# Side-chain swaps in a minibinder against a SnoaL-like domain-containing protein

The target is a SnoaL-like domain-containing protein from Microbacteriaceae.

Target sequence: MIDIESWIAGYEKAWATDDAADVAALFTEDAEYFTAPHRDAITPRDAIVEWWLAEEEPADPTFAWGLVALTEETAVVEARTVYPGDRTYLTLWVIRFAPDGRARSFTEWFMEEPAESVS

Starting binder: MTKLEELQALVAEKAAEQGVEPPIAELMDEFYSAMFVQAQRRGNEKMQAQIREAVIKALDPYDADKPREEAENDLMLLMMELSREILANN

In silico complex, binder last:
């Protein structure tokens, strides 16, 4: 049984700590990370870790998420990330898991929040 | 064919009709399939029908005369809309 809450808590921890071991804990050795479905994967895990640690972001993002669907192998998550004073991103995650609970495929498809989506 | 296989065939057919890039079509397959499997396991036939209707409409943005990037963003918004409907019913 996938424990999506624990996996996402691990993701948020890795995000906050920016520590190689925390990032590596999320993924299988041969994992693929897609920053859009039609882009080349960042792979394998060592490359994902290197890429993740090299990324720079504005401080203090807020992150909210909801579990849309969960099967034995796959989670679909909708998320929203706010960078204060900058922009808000709407994100769709499609995550395929290995039996040990690590992600073997992680797709993050995101866009800047449209102004017209609010009342 | 099972109902899931019928849905997956519909996703593939719609994506092929509109010339959707294969990686996006594959993501659509994973996305709609996961939601459909969950609805089946819960015995929620209404949600199964909603997901099928969403697939039928998912590529309406690709019919419009606009840049592919804009159509892709609109597809993502439609997928997120369905996602929020499912969350409201969970």
């Amino acid at each position: 049984m996938i424990d999506i809450e624990s996996w996402i808590a691990g993701y948020e921890k890795a995000w906050a700590t920016d520590d190689a071991a925390d990032v590596a804990a999320l993924f299988t050795e041969d994992a693929e990370y897609f920053t859009a479905p039609h882009r080349d994967a960042i792979t394998p895990r060592d490359a994902i870790v290197e890429w993740w640690l090299a990324e720079e972001e504005p401080a203090d993002p807020t992150f909210a998420w909801g579990l849309v669907a969960l099967t034995e192998e796959t989670a679909v998550v909708e998320a929203r990330t706010v960078y204060p004073g900058d922009r808000t991103y709407l994100t769709l995650w499609v995550i395929r898991f290995a039996p040990d609970g690590r992600a073997r495929s992680f797709t993050e498809w995101f866009m800047e929040e449209p102004a017209e989506s609010v009342s | 064919m099972t109902k899931l296989e019928e849905l997956q065939a519909l996703v593939a057919e719609k994506a092929a009709e509109q010339g959707v890039e294969p990686p996006i079509a594959e993501l659509m397959d994973e996305f709609y399939s996961a939601m459909f499997v969950q609805a089946q396991r819960r015995g929620n036939e209404k949600m199964q029908a909603q997901i099928r209707e969403a697939v039928i409409k998912a590529l309406d943005p690709y019919d419009a005369d606009k840049p592919r990037e804009e159509a892709e963003n609109d597809l993502m918004l439609l997928m997120m809309e369905l996602s929020r409907e499912i969350l409201a019913n969970n």

All structures and outcomes here are computed predictions, not measurements.

## Trial 1: Ile24Phe + Met76Trp

The binder's Ile24 rests against target loop residues Pro37 and His38, and its Met76 against target strand residues Trp109, Phe110 and Met111. Carrying both swaps, the binder forms a weaker predicted interaction than the start, which remains the incumbent.

Phe24 trades His38 for Trp109, while Trp76 hydrogen-bonds to the Trp109 backbone but leaves Phe110. The larger rings may displace their neighbors, though neither can be blamed alone.

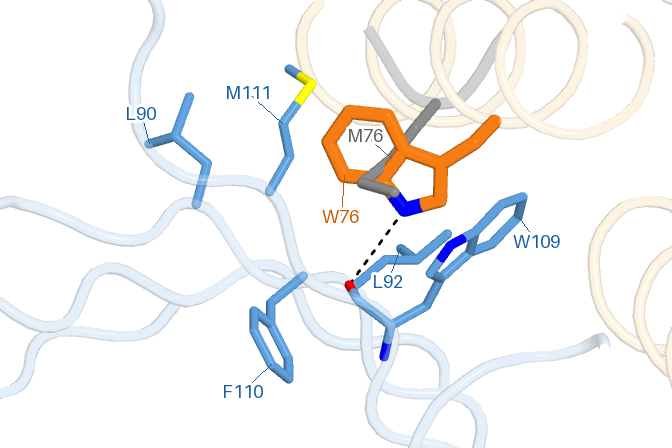
Met76Trp (old side chain gray, new orange) is shown with target residues in blue, including Trp109, Phe110 and Met111. Dashes in these pictures mark polar contacts in a single prediction; the text counts only contacts that most of the models share.

## Trial 2: Leu27Glu + Arg84Asp

Binder Leu27 sits among target Pro37, Val94, Thr107 and Trp109, and binder Arg84 forms a salt bridge with target Glu78. Predicted affinity after these swaps stands far below the incumbent's.

No reliable bound structure emerges. Burying a carboxylate in a largely nonpolar patch is probably costly, as is pointing another at Glu78.

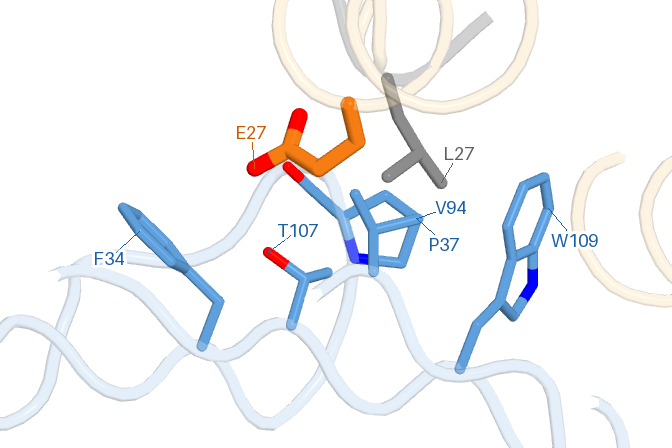
Leu27Glu is shown with target Phe34, Pro37, Val94, Thr107 and Trp109.

## Trial 3: Leu27Phe + Gln38Asp

On binder helix 2, Leu27 occupies that same patch, while Gln38 touches target Ala69 and hydrogen-bonds to the backbone of target Val68 and Leu70. Should the binder carry both swaps, its affinity is expected to rise, so this becomes the incumbent.

Phe27 keeps leucine's partners and also reaches target Leu92, whereas Asp38 loses the Val68 bond. Better filling of the patch is the likelier benefit.

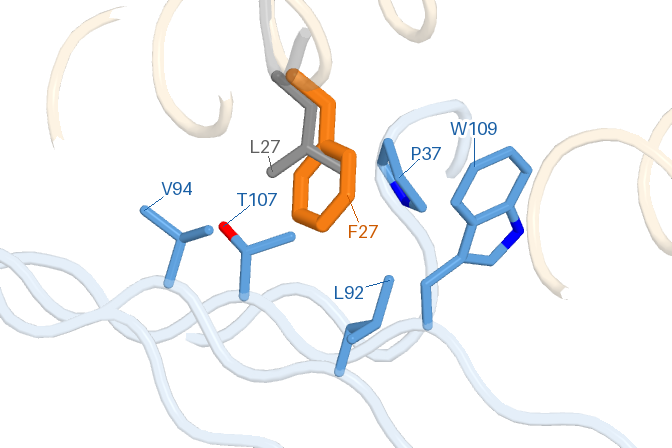
Leu27Phe is shown with target Pro37, Leu92, Val94, Thr107 and Trp109.

## Trial 4: Asp38Ala + Leu77Tyr

Binder Asp38 meets target Ala69 and bonds to the Leu70 backbone; binder Leu77 lies against target Met111 and Pro114. The predicted effect of this pair is unfavorable for binding.

Tyr77 finds no new partners, and Ala38 keeps only Ala69. The missing hydrogen bond or tyrosine's bulk could be responsible.

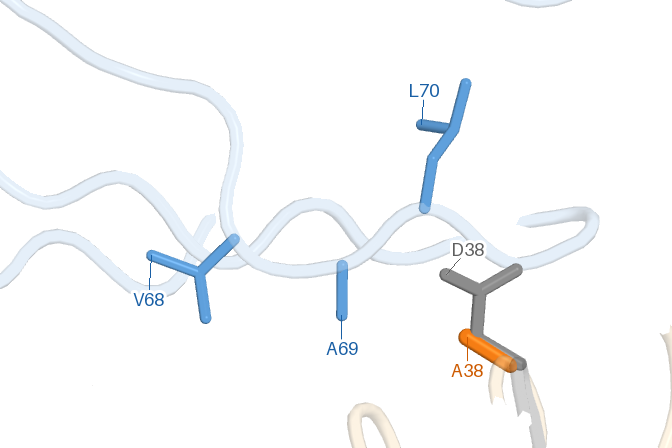
Asp38Ala is shown with target Val68, Ala69 and Leu70.

## Trial 5: Ile24Leu + Met79Phe

In the incumbent, Ile24 touches target His38 and Trp109, and Met79 touches target Leu92. The double change hurts predicted binding.

Leu24 shifts from His38 to target Pro37, and Phe79 adds Trp109. A rigid ring may fit between Leu92 and Trp109 less comfortably than flexible methionine, but the swaps are not tested separately.

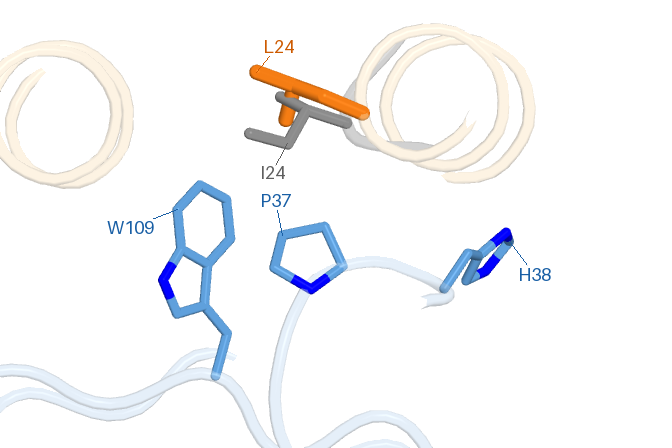
Ile24Leu is shown with target Pro37, His38 and Trp109.

## Trial 6: Ile24Leu + Phe27Ile

Binder Ile24 borders target His38 and Trp109, beside the patch that binder Phe27 fills. Carrying these swaps, the binder forms a modelled interaction that roughly matches the incumbent's, and neither is kept.

Ile27 gives up target Pro37, Leu92 and Val94 but finds target Phe34, while Leu24 picks up Pro37. The two side chains may compensate for each other.

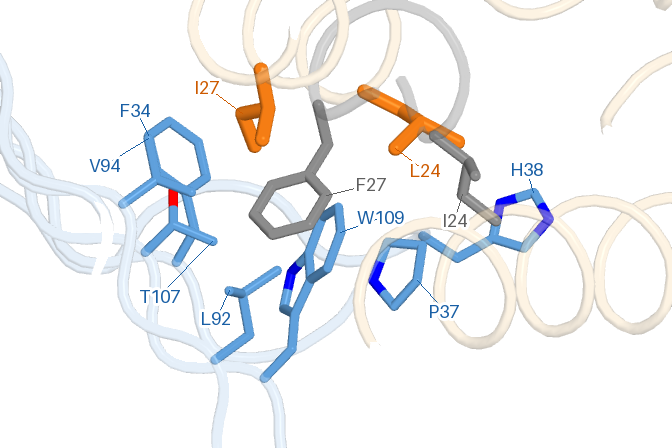
Phe27Ile + Ile24Leu is shown with target residues including Phe34, Pro37 and Trp109.

## Trial 7: Glu30Asp + Asp38Gln

Binder Glu30 touches target Val94 and pairs with target Arg96; binder Asp38 bonds to the target's Leu70 backbone. Computed affinity after the swaps stands about level with that of the incumbent, which stays.

Asp30 preserves the salt bridge, and Gln38 regains its bond to target Val68. Restoring glutamine at no apparent cost suggests that Phe27 drove the gain in trial 3.

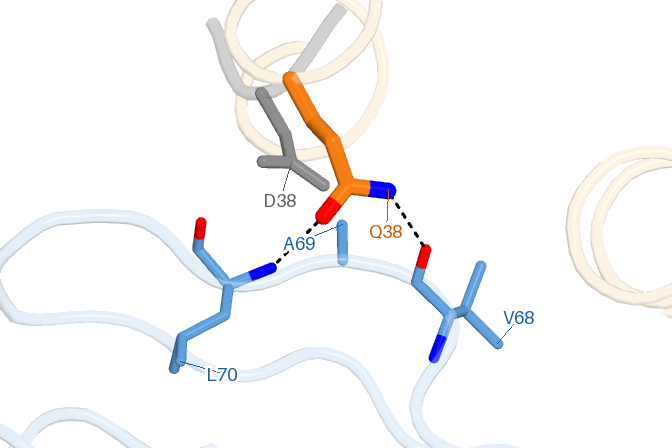
Asp38Gln is shown with target Val68, Ala69 and Leu70.

## Trial 8: Glu21Phe + Met79Leu

Glu21, in a binder loop, only grazes target His38, while Met79 on helix 4 contacts target Leu92. Should the binder carry this pair, its predicted affinity will fall sharply.

The binder cannot be placed reliably, so no contacts explain the drop. Branched leucine may fit poorly where methionine lay, or phenylalanine may disturb the loop.

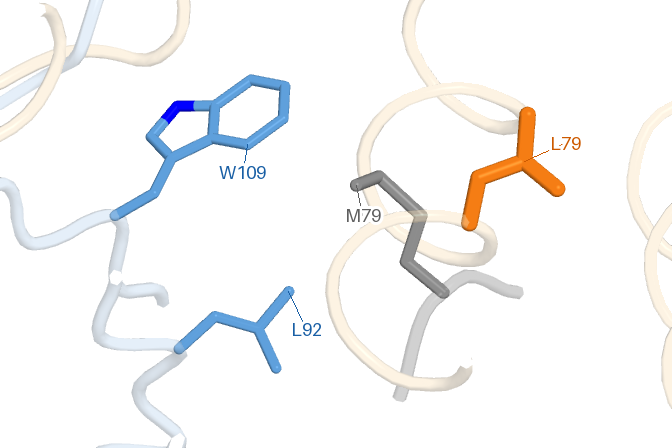
Met79Leu, laid onto the incumbent's pose, is shown with target Leu92 and Trp109.

## Trial 9: Glu30Asp + Met76Trp

Binder Glu30 meets target Val94 and Arg96, and binder Met76 lies along target Trp109 to Met111. The computed effect is about neutral for binding, leaving the incumbent in place.

Asp30 keeps only the salt bridge. Trp76 exchanges Phe110 for target Leu90 and bonds to the Trp109 backbone. Tryptophan seems tolerable here, which casts suspicion on Phe24 in trial 1.

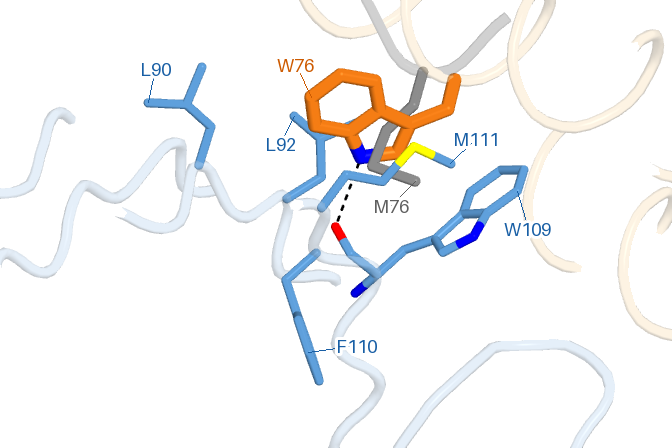
Met76Trp is shown with target Leu90, Leu92, Trp109, Phe110 and Met111.

## Trial 10: Met35Leu + Ser83Ala

Binder Met35 covers target Val68 and Ala69, and binder Ser83 touches target Val68 and Glu78. The change is roughly neutral for predicted binding and is not carried forward.

Leu35 adds target Val76, and Ala83 keeps serine's partners, suggesting that the hydroxyl contributes little.

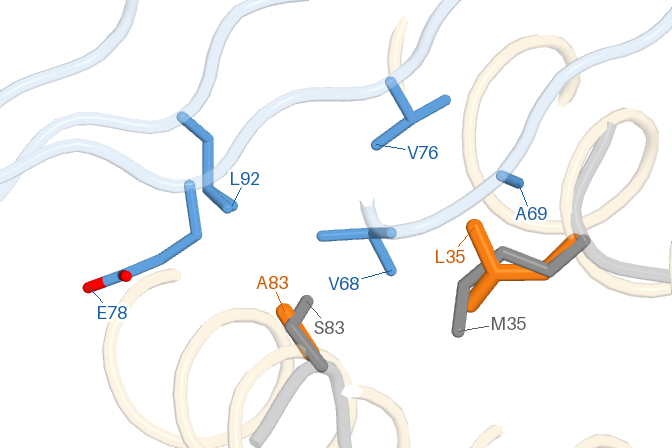
Met35Leu + Ser83Ala is shown with target residues including Val68, Ala69, Val76 and Glu78.

## Trial 11: Asp65Ser + Asp74Ala

Neither Asp65, in a binder loop, nor Asp74, on helix 4, has a steady partner on the target. Carrying both swaps, the binder forms a stronger predicted interaction and becomes the incumbent.

The new residues also stay clear of the target, so direct contacts do not explain the gain. Elsewhere, binder Pro23 and Ile24 now reach target Pro37. Removing negative charge may ease repulsion from this acidic target or subtly reposition the helices.

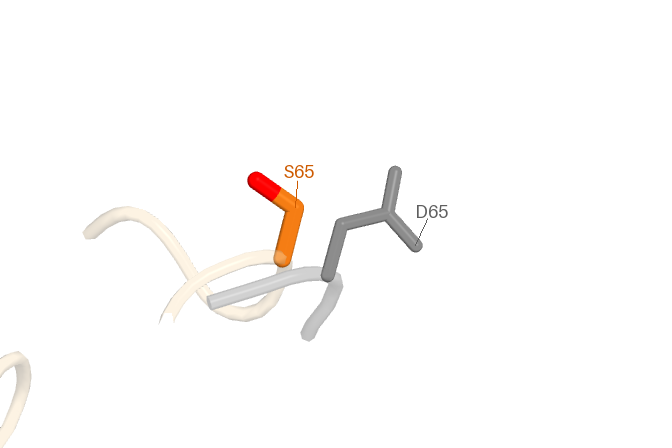
Asp65Ser is shown, with no target residue near enough to draw.

## Trial 12: Glu30Asp + Phe31Trp

Binder Glu30 pairs with target Arg96, and its neighbor Phe31 sits on target Val68, Val76 and Leu92. Predicted affinity after these swaps stands about level with that of the incumbent, which is retained.

The salt bridge survives, and Trp31 extends to target Val77. Phenylalanine probably already covers the useful part of this surface.

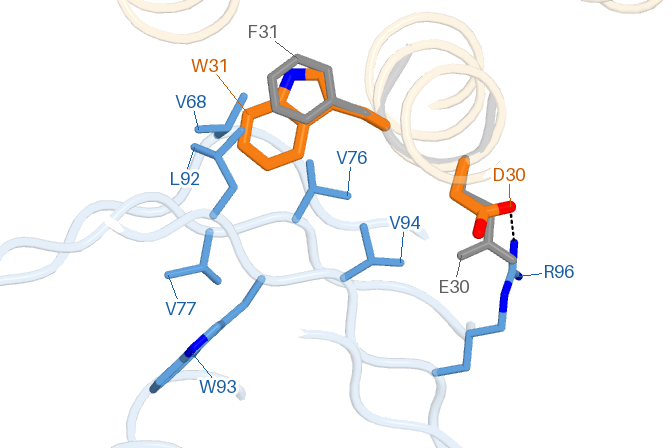
Phe31Trp + Glu30Asp is shown with target residues including Val76, Val77, Leu92 and Arg96.

## Trial 13: Ile24Thr + Met76Thr

Binder Ile24 now touches target Pro37, His38 and Trp109, while binder Met76 spans target Leu90 to Leu92 and Trp109 to Met111. Should the binder carry both threonines, its affinity is predicted to fall.

Thr24 retains only Trp109. Thr76 hydrogen-bonds to Trp109 but loses Leu90, Thr91 and Phe110. Short polar side chains likely leave too much nonpolar surface uncovered.

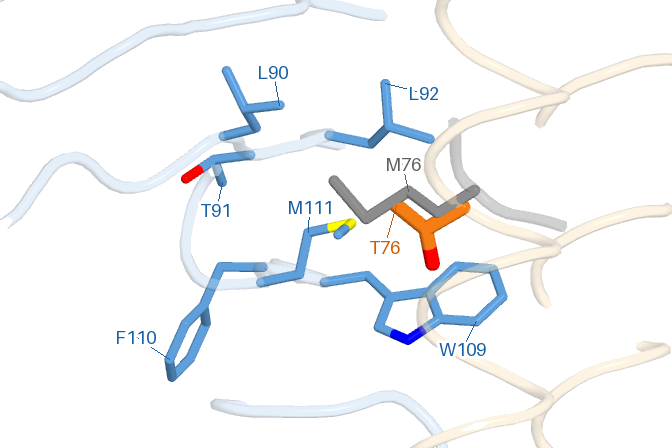
Met76Thr is shown with target Leu90 to Leu92 and Trp109 to Met111.

## Trial 14: Glu30Asp + Arg68Glu

Binder Glu30 bridges to target Arg96, and binder Arg68 leans on target His38. The modelled effect is essentially neutral for binding, so the incumbent stays.

Asp30 holds the bridge, and Glu68 hydrogen-bonds to His38, apparently replacing one modest interaction with another.

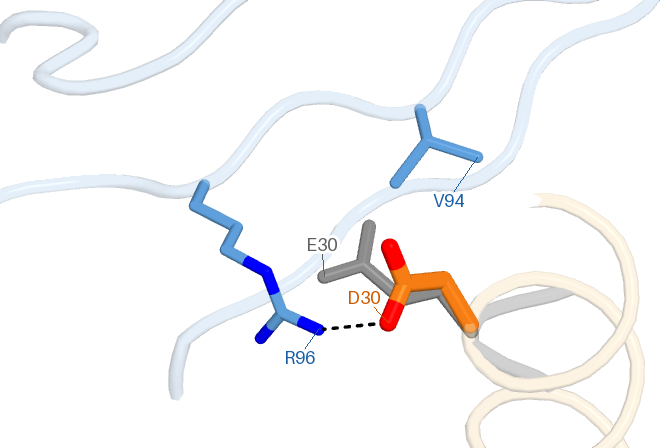
Glu30Asp is shown with target Val94 and Arg96.

## Trial 15: Arg41Ser + Leu87Arg

Binder Arg41 just brushes target Leu70, while binder Leu87 rests on target Val68. This change hurts computed binding.

Ser41 makes no lasting contact. Arg87 stretches along target Gly66 to Val68 and forms a salt bridge with target Glu78. That acid already pairs with binder Arg84, so another arginine may not repay the cost of shedding water. Losing Arg41 could also matter.

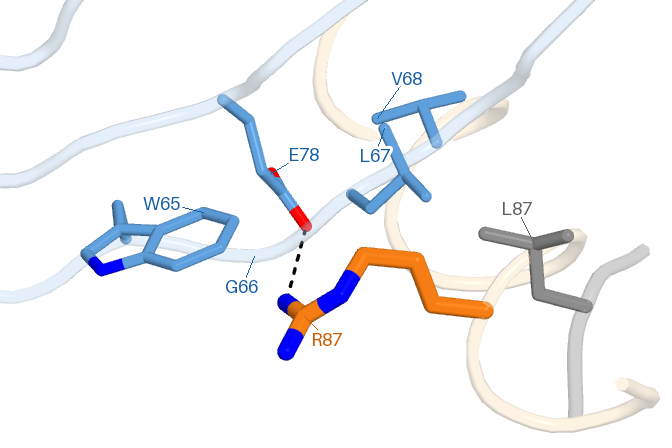
Leu87Arg is shown with target Trp65 to Val68 and Glu78.

## Trial 16: Asp38Phe + Asn73Leu

Binder Asp38 bonds to the target's Leu70 backbone, and binder Asn73 touches target Met111. Carrying this pair, the binder forms a weaker predicted interaction than the incumbent.

Leu73 still meets Met111, but Phe38 only skims target Ala69 to Thr71. Exposed backbone probably suits a polar partner better, consistent with trial 4.

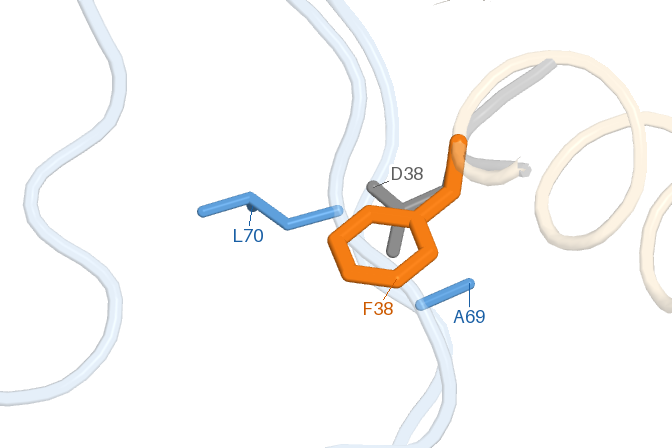
Asp38Phe is shown with target Ala69 and Leu70.

## Trial 17: Phe27Leu + Ser83Ala

Binder Phe27 nestles among target Pro37, Leu92, Val94, Thr107 and Trp109, while binder Ser83 scarcely reaches target Val68. Predicted affinity after these swaps stands far below the incumbent's.

Leu27 loses Pro37 and Leu92, and binder Pro23 leaves the target's Pro37 loop. Ala83 touches Val68 and target Glu78. Since alanine is tolerated in trial 10, the missing ring is the likelier cause.

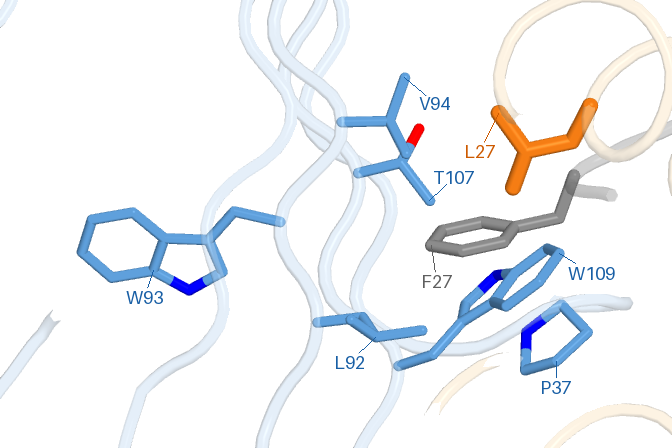
Phe27Leu is shown with target residues including Pro37, Leu92, Val94 and Trp109.

## The overall best design and what this target wants

The best design comes from trial 11 and carries Leu27Phe + Gln38Asp + Asp65Ser + Asp74Ala. Its predicted binding is far better than the start's.

Final binder: MTKLEELQALVAEKAAEQGVEPPIAEFMDEFYSAMFVDAQRRGNEKMQAQIREAVIKALDPYDASKPREEAENALMLLMMELSREILANN

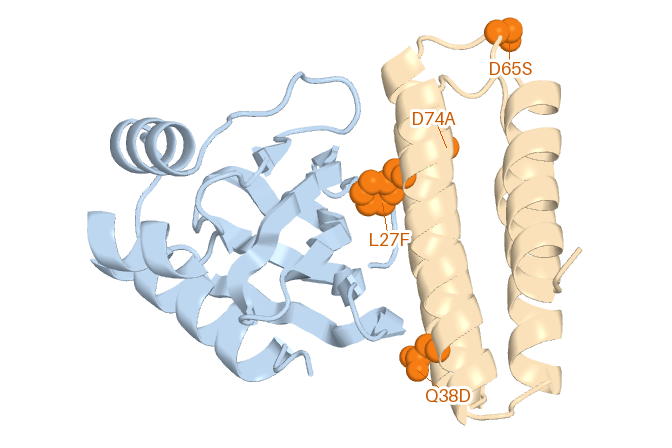
The final complex shows the target in pale blue and the binder in pale orange, with side chains that differ from the start as orange spheres.

The predictions favor a hydrophobic face on binder helices 2 and 4, laid across the target's sheet around Leu92 and Trp109. Phenylalanine is the best-supported choice at binder position 27, although isoleucine keeps pace when paired with Leu24. Around it, they favor an aliphatic residue at 24, an aromatic at 31, methionine or leucine at 35, methionine or tryptophan at 76, and methionine at 79.

At the rim, the favored binders have either acid at 30 for target Arg96, arginine at 84 for target Glu78, and aspartate or glutamine at 38 beside the target's Leu70 backbone. Fewer acids away from the interface also appear helpful.

Because the swaps come in pairs, single-position warnings are inferences. The predictions argue against acids at 27 or 84, threonines at 24 and 76, a ring at 24, nonpolar residues at 38, and arginine at 87. An added hydrogen bond or salt bridge does not by itself ensure better predicted binding.